# Reading a nanobody interface with a DUF1840 protein

The starting design is a nanobody that sets CDR2 and CDR3 against the strands and adjoining loops of a DUF1840 domain-containing protein from Burkholderiaceae.

Target sequence: MLVKFHSNATPDVVMLRDLAGYLLGIIGKRIGSRGVILHDEVGTAIDRLETVLKEDERIAYEHGAVYHPLSRTAEPSGMGLQSRALPFLDMLREARRKDADIIWSA

Starting nanobody: QVQLVESGGGLVQPGGSLRLSCAASGFTISSYPMTWVRQAPGKGPEWIATIISPGIAMYADSTKGRFTISRDNAKNTLYLQMTSLKPEDTALYYCARLKSFDDDDLDFDYRGPGTQVTVSS

Predicted structure:
Amino acid sequence: MLVKFHSNATPDVVMLRDLAGYLLGIIGKRIGSRGVILHDEVGTAIDRLETVLKEDERIAYEHGAVYHPLSRTAEPSGMGLQSRALPFLDMLREARRKDADIIWSA
Amino acid sequence: QVQLVESGGGLVQPGGSLRLSCAASGFTISSYPMTWVRQAPGKGPEWIATIISPGIAMYADSTKGRFTISRDNAKNTLYLQMTSLKPEDTALYYCARLKSFDDDDLDFDYRGPGTQVTVSS
């Protein structure tokens, strides 16, 4: 199932529900069927997500790409969490710059 | 000081239409996501619709296609156009300024006292 994030600041970002739920959880949101990341919340969301992504990258480096604890794929060369989260993180950064809200729907 | 005052409720027959208004003061309505919520007697609050910006709104499945949220920035007023009303739509309807929204769970920093809508023969 796909989840769509929308903001006036950027093009839409679409991802699988499992990834969306995980990223939203990092920033303190529960996915449900829909929700909002308010412009006042975006700065904190960026800080929380960046912290987790830096720690995830460190863990992946120490254990190799195959053992990415946040990855749902078993492929040896599969994308890490940072690469899969980047479109969402970029959306948050643009929303902060433009003082915009983000909505999602599943 | 922030105030929200709803109007336009009343008694209507099934299949009828109403337009609710929410006059805002103390803030610019276009600067915040605005929400309509309803609460029937003995039930918890039910989210109806949230407007984020022009052309961007979210609707509850229960009223999707029948209710339309909009606002008039010049009048600093939020609207809910309701059509094809059913007895199940009977409730106190209030507008609120959104504070948080996730997992279909809403929190508000300001809300109005509400306007009663009764759908009955």
């Amino acid at each position: 199932m796909l989840v769509k994030f929308h903001s006036n600041a950027t093009p839409d970002v679409v991802m699988l529900r499992d990834l969306a739920g995980y990223l939203l959880g990092i920033i303190g949101k529960r996915i449900g069927s829909r929700g909002v990341i308010l412009h006042d919340e975006v700065g904190t969301a960026i800080d929380r997500l960046e912290t987790v992504l830096k720690e995830d990258e460190r863990i992946a480096y120490e254990h190799g790409a195959v053992y990415h604890p946040l990855s749902r794929t078993a492929e040896p060369s599969g994308m890490g969490l940072q690469s899969r989260a980047l479109p969402f993180l970029d959306m948050l950064r643009e929303a902060r710059r433009k003082d915009a809200d983000i909505i999602w729907s599943a | 000081q922030v105030q929200l005052v709803e109007s336009g409720g009343g008694l209507v027959q099934p299949g009828g239409s109403l337009r609710l208004s929410c006059a805002a003061s103390g803030f610019t309505i276009s600067s915040y996501p605005m929400t309509w919520v309803r609460q029937a007697p003995g039930k918890g609050p039910e989210w109806i619709a949230t407007i984020i910006s022009p052309g961007i709104a979210m609707y509850a499945d229960s009223t999707k296609g029948r209710f339309t949220i909009s606002r008039d920035n010049a009048k600093n007023t939020l609207y809910l156009q309701m059509t094809s009303l059913k007895p199940e739509d009977t409730a106190l309807y209030y507008c609120a300024r959104l504070k948080s929204f996730d997992d279909d769970d809403l929190d508000f920093d300001y809300r109005g006292p509400g306007t009663q809508v009764t759908v009955s023969s």

Numbering runs sequentially along each chain, without an antibody scheme. The binder's I52, I56, M58, L98 and F101 cover a hydrophobic patch around target V36 and I103, while its acidic D102, D103 and D104 meet the target loop from K29 to S33. Every structure and effect on binding described here is computed, not measured.

## P54->R

In the P54->R variant, the predicted interaction with the target is weakened. The CDR2 proline has no steady target contact, and with arginine the nanobody cannot be placed reliably, so the contacts offer no explanation. The start remains the reference, the best design so far, on which each change is made.

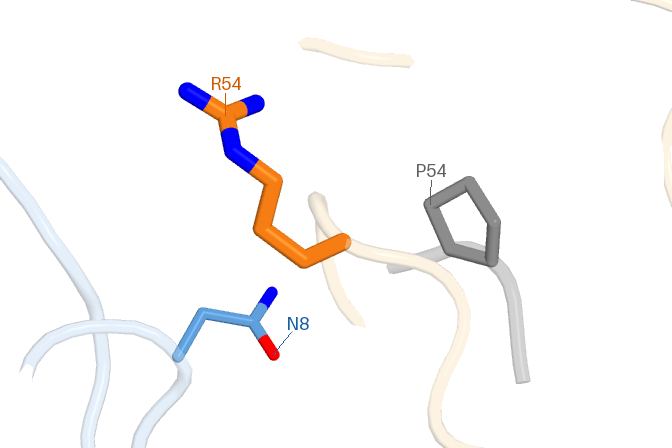
P54->R laid onto the earlier pose near target N8, with the old side chain gray, the new one orange and target residues blue. Here and below, any dashes link polar atoms that lie close in one sampled model; the text counts only contacts that most of the models share.

## L98->I

Against the target, L98->I makes for a worse predicted binder. The CDR3 leucine rests on target V36, whereas its isomer yields no dependable pose. Moving the branch closer to the backbone may spoil the fit even though hydrophobicity is preserved.

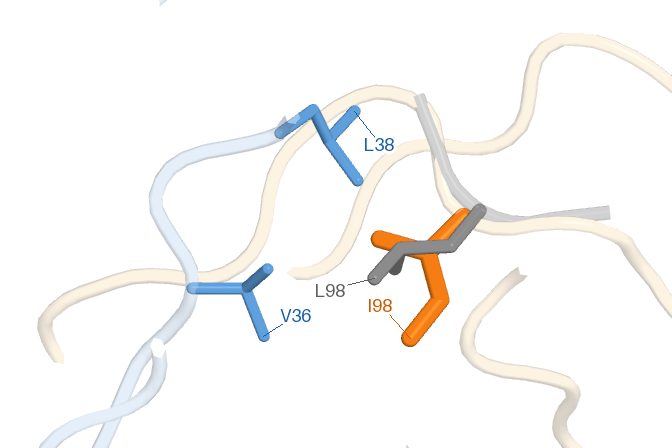
L98->I beside target V36 and L38.

## F101->Y

Here's the takeaway for F101->Y: predicted binding deteriorates. In CDR3, F101 lies across target R34, G35 and V36, pairing backbone to backbone with V36. Tyrosine leaves the pose uncertain, perhaps because this site cannot accommodate an extra hydroxyl.

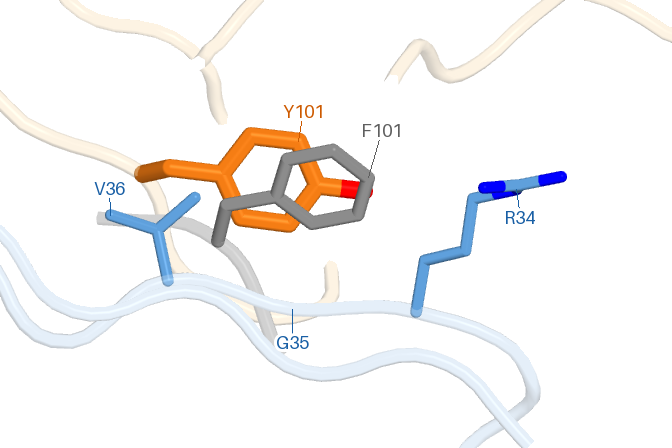
F101->Y with target R34, G35 and V36.

## D103->Q

With D103->Q, the modelled interaction is weakened. The CDR3 aspartate touches target R30 and G32, making a salt bridge and a backbone hydrogen bond with R30. Glutamine gives no trustworthy pose, and since it alters both length and charge, this design cannot separate the two.

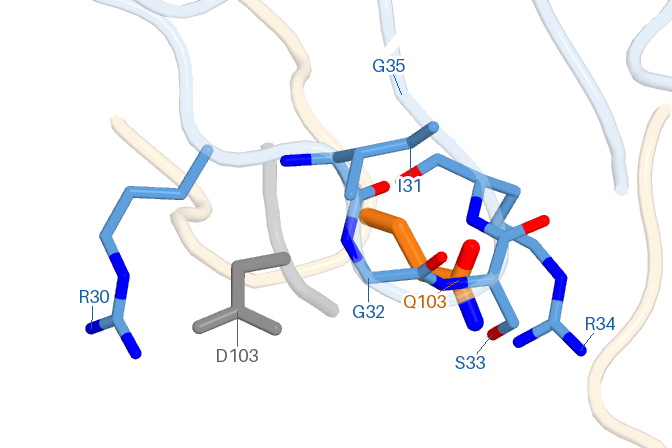
D103->Q laid onto the earlier pose, alongside target R30 through G35.

## M58->V

M58->V is expected to make a worse binder. The CDR2 methionine reaches target I103, and with valine the complex is poorly defined. A short, branched side chain probably cannot span the same distance.

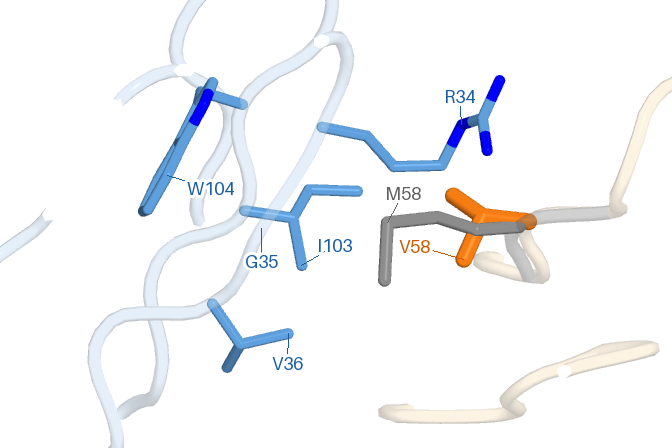
M58->V laid onto the earlier pose, near target R34, V36, I103 and W104.

## I52->L

For I52->L, predicted binding improves. At this CDR2 position, leucine keeps isoleucine's contacts with target V36 and D101 but gives up I103. Nearby, binder M58 gains target V36, and binder S53 loses its hydrogen bond to target N8. Leucine's shape may let the hydrophobic cluster settle more comfortably. This design becomes the reference.

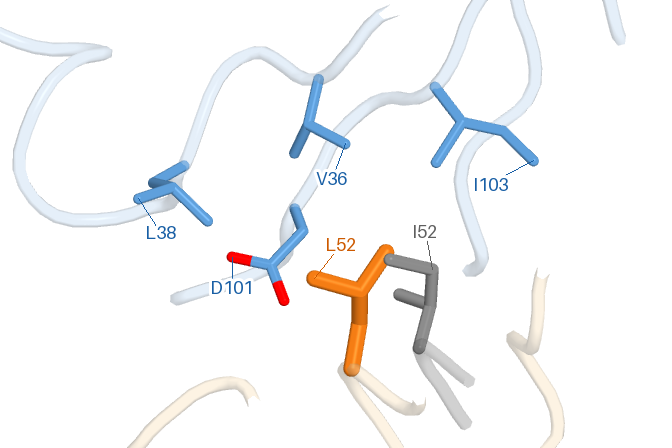
I52->L among target V36, L38, D101 and I103.

## P54->R with L52 in place

In this P54->R variant, the predicted interaction is greatly strengthened. Proline here offers only a backbone hydrogen bond to target N8. Arginine lies against target H39, D99 and D101, forms a salt bridge with D99, and hydrogen-bonds to that residue's backbone. Its own backbone bonds to D101, and binder S53 gains a hydrogen bond to H39. In CDR3, D103 lets go of target G32, and D105 loses a salt bridge to target R30.

A long cationic side chain suits this acidic corner. Yet the same change hurts the starting design, which suggests that it depends on how residue 52 seats the loop. The reference now carries L52 and R54.

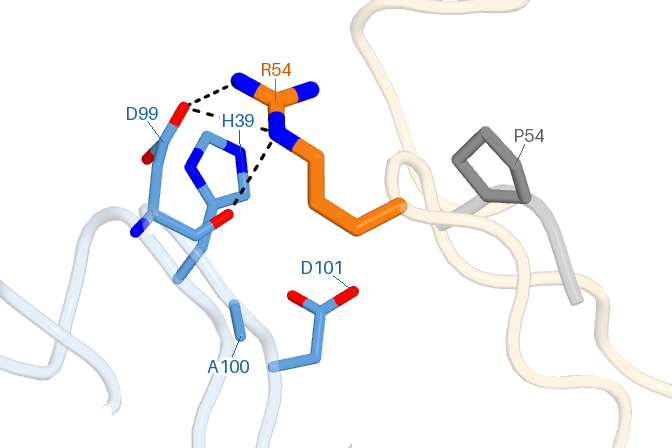
P54->R with the old binder laid onto the new pose, near target H39, D99 and D101.

## D103->Y

D103->Y makes for a worse computed binder. The aspartate sits against target R30 and pairs with its backbone. Tyrosine still touches and hydrogen-bonds to R30 and adds G32, while binder M58 gains target R34, but the backbone pairing disappears. The ring may push the two main chains apart.

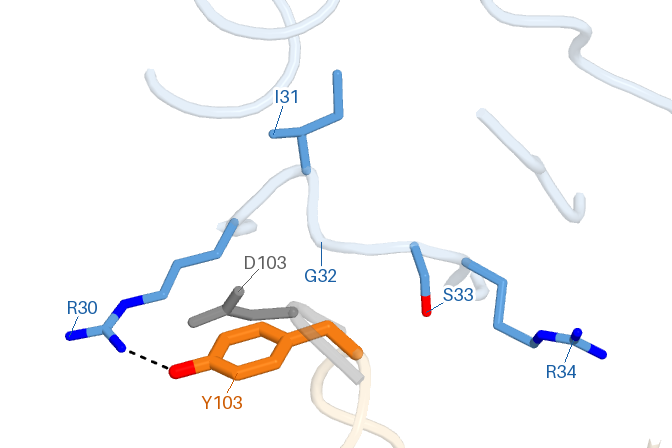
D103->Y along target R30 through R34.

## D103->R

The takeaway for D103->R is that modelled binding deteriorates. Arginine spreads over target R30, I31 and G32, but loses the aspartate's backbone pairing and brings a positive charge close to R30. Both bulk and repulsion plausibly count against it.

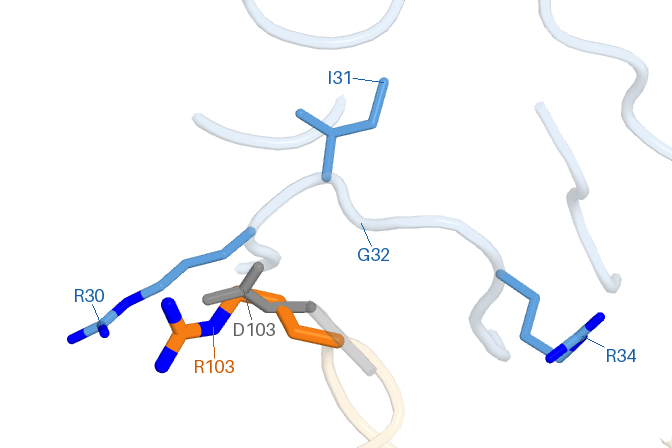
D103->R near target R30, I31, G32 and R34.

## I56->V

In the I56->V variant, the predicted interaction is sharply weakened. The CDR2 isoleucine touches target N8 and I103, and valine keeps only I103. That is a large penalty for one carbon, suggesting that this edge of the patch needs the extra reach.

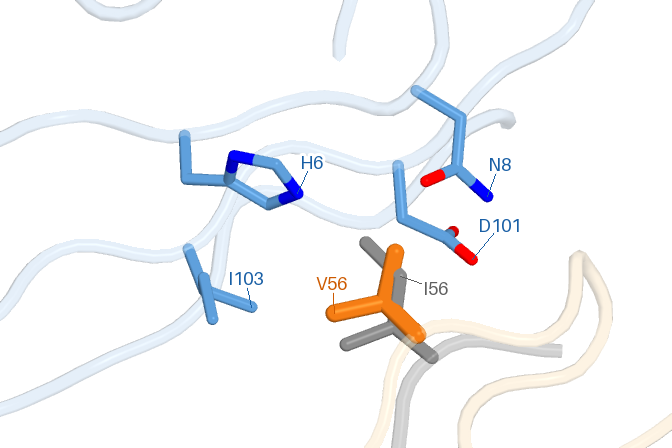
I56->V with target H6, N8, D101 and I103.

## D104->Q

Against the target, D104->Q gives a poorer predicted binder. The CDR3 aspartate nestles against target G32 and S33, hydrogen-bonding to the S33 side chain and the backbones of S33 and R34. Glutamine holds no lasting contact. A short carboxylate seems better shaped to gather these closely spaced donors.

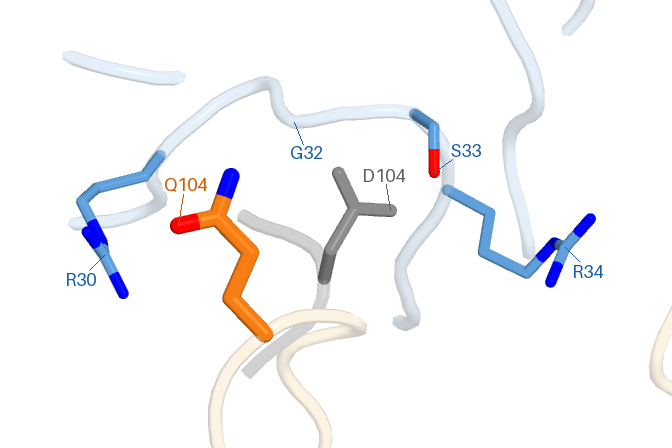
D104->Q beside target G32, S33 and R34.

## L52->E

With L52->E, computed binding deteriorates badly. Leucine's packing against target V36 and D101 gives way to an unresolved pose. Glutamate would put a charge against a hydrophobic valine and beside another acid, both likely to be costly.

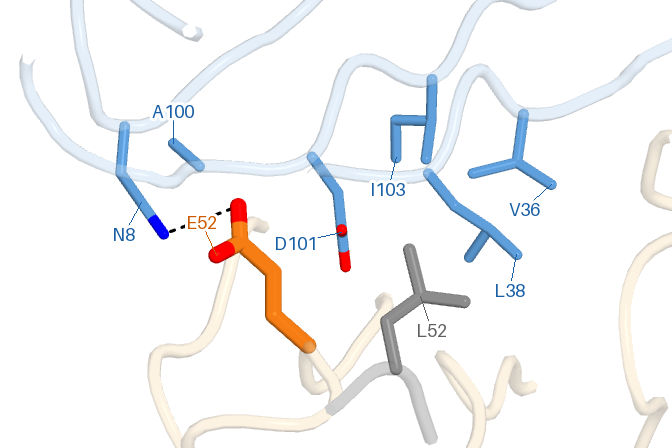
L52->E among target V36, L38, D101 and I103.

## S53->N

In the S53->N variant, the modelled interaction is much weakened. Like the CDR2 serine, asparagine hydrogen-bonds to target H39, and it also presses against that residue. Next door, binder R54 loses its contacts with target H39 and D101, including its backbone hydrogen bond. Binder D103 and D105 regain target G32 and R30, respectively, but that apparently cannot compensate for displacing the arginine.

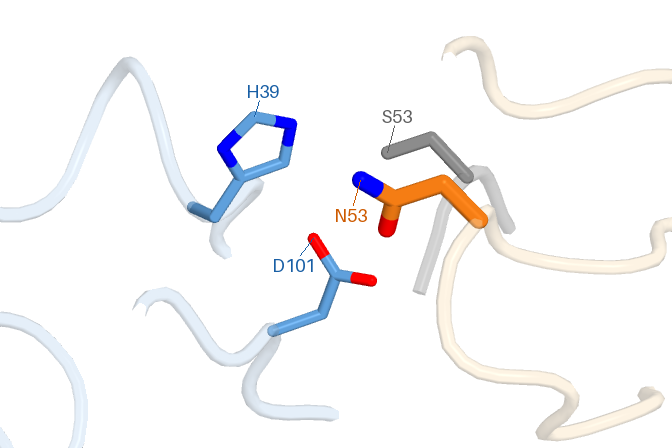
S53->N with target H39 and D101.

## R54->S

R54->S makes for a worse predicted binder. Serine only grazes target N8, abandoning arginine's network with H39, D99 and D101. Binder S53 also loses target H39, and binder I56 loses target I103, although CDR3 picks up contacts with R30 and G32. The arginine seems to hold its CDR2 neighbors in position as well.

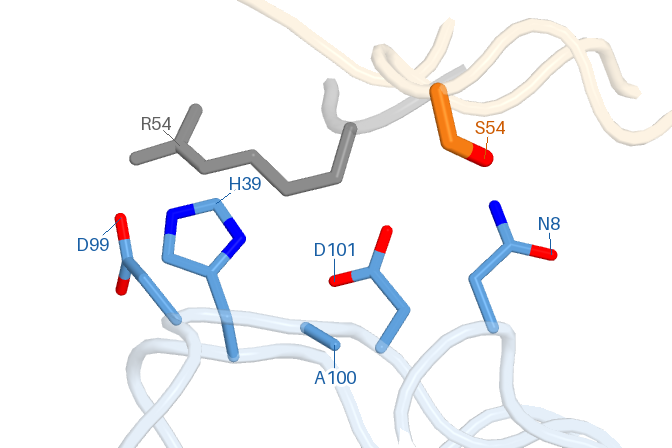
R54->S near target N8, H39, D99 and D101.

## D103->G

Here's the takeaway for D103->G: predicted binding improves greatly. Glycine gives up the aspartate's packing against target R30 but keeps the backbone hydrogen bond. Binder D105 now forms a salt bridge with R30, while target R34 gains packing from binder M58 and a hydrogen bond from the backbone of binder Y59.

Since glutamine, tyrosine and arginine all fare worse than aspartate, the main chain appears to be what matters here. Glycine may free the loop to settle while D105 supplies the charge. G103 joins L52 and R54 in the reference.

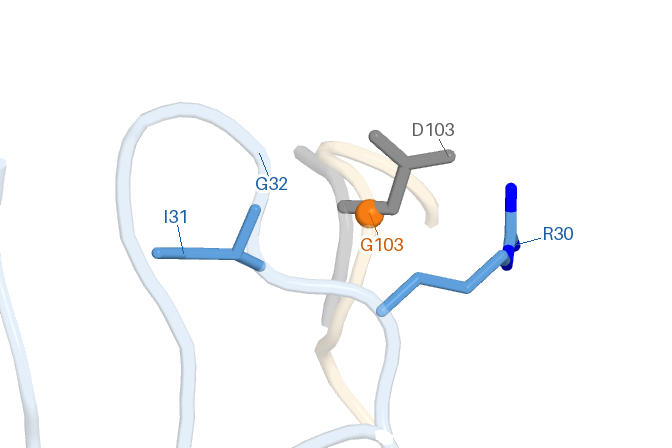
D103->G beside target R30, I31 and G32.

## F101->S

In the F101->S variant, the predicted interaction is severely weakened. With the ring that covers target R34, G35 and V36 removed, no convincing pose emerges. A small polar side chain presumably leaves the middle of the interface unfilled.

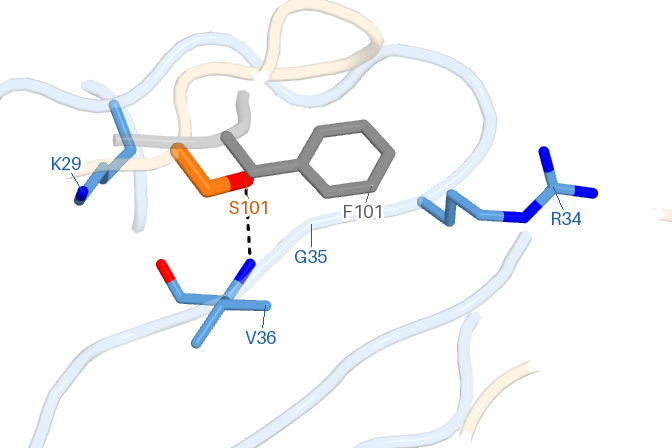
F101->S with target K29, R34, G35 and V36.

## F101->V

F101->V makes for a far worse modelled binder. Valine still touches target V36 and gains a backbone hydrogen bond to K29, but loses R34, G35 and the backbone pairing with V36. Binder Y59 also releases target R34, and binder D102 comes away from target K29 and W104. Hydrophobicity alone appears insufficient without the broad, flat ring.

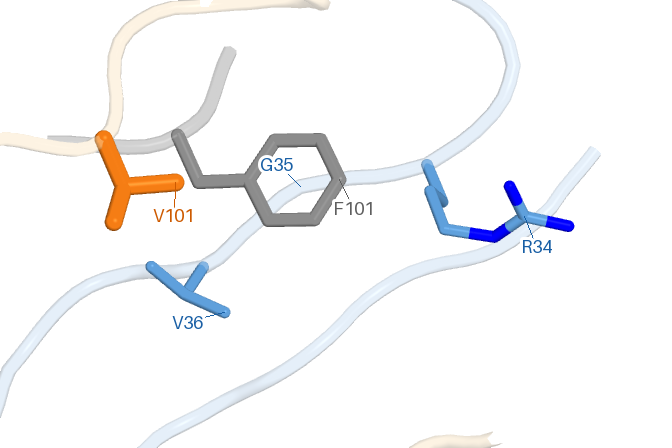
F101->V against target R34, G35 and V36.

## I52->L/P54->R/D103->G

The best design overall carries I52->L/P54->R/D103->G. It is predicted to bind far better than the start, with a confidently modelled interface.

Final nanobody: QVQLVESGGGLVQPGGSLRLSCAASGFTISSYPMTWVRQAPGKGPEWIATILSRGIAMYADSTKGRFTISRDNAKNTLYLQMTSLKPEDTALYYCARLKSFDGDDLDFDYRGPGTQVTVSS

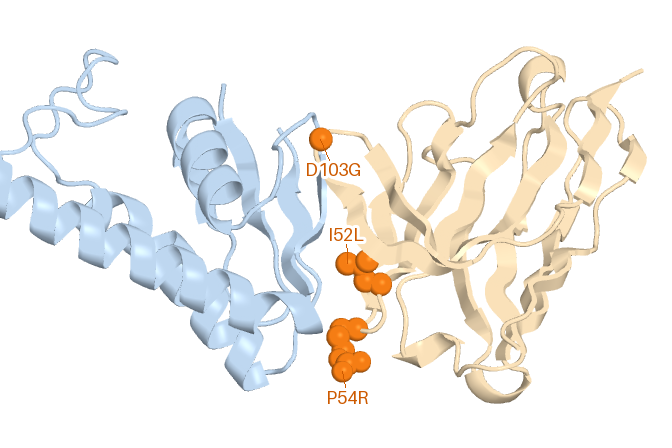
The whole final complex, with the target pale blue, the binder pale orange and the side chains that differ from the start as orange spheres.

For this target, the predictions favor a closely fitted hydrophobic center over V36 and I103. On the binder, that means phenylalanine at 101, leucine at 52 and 98, isoleucine at 56 and methionine at 58.

Polar contacts flank that center. On one side, with L52 in place, binder R54 engages target D99 and D101, and a small S53 bonds to target H39 without displacing the arginine. On the other, binder G103 pairs with the backbone of target R30, D105 meets its charge, and the short acid D104 holds target S33.

The predictions argue against shortening the binder's hydrophobic side chains, adding a hydroxyl to F101, placing an acid at 52, or enlarging the residues at 53, 103 and 104. Extra local contact tends not to pay when it costs a backbone hydrogen bond or unseats a neighbor.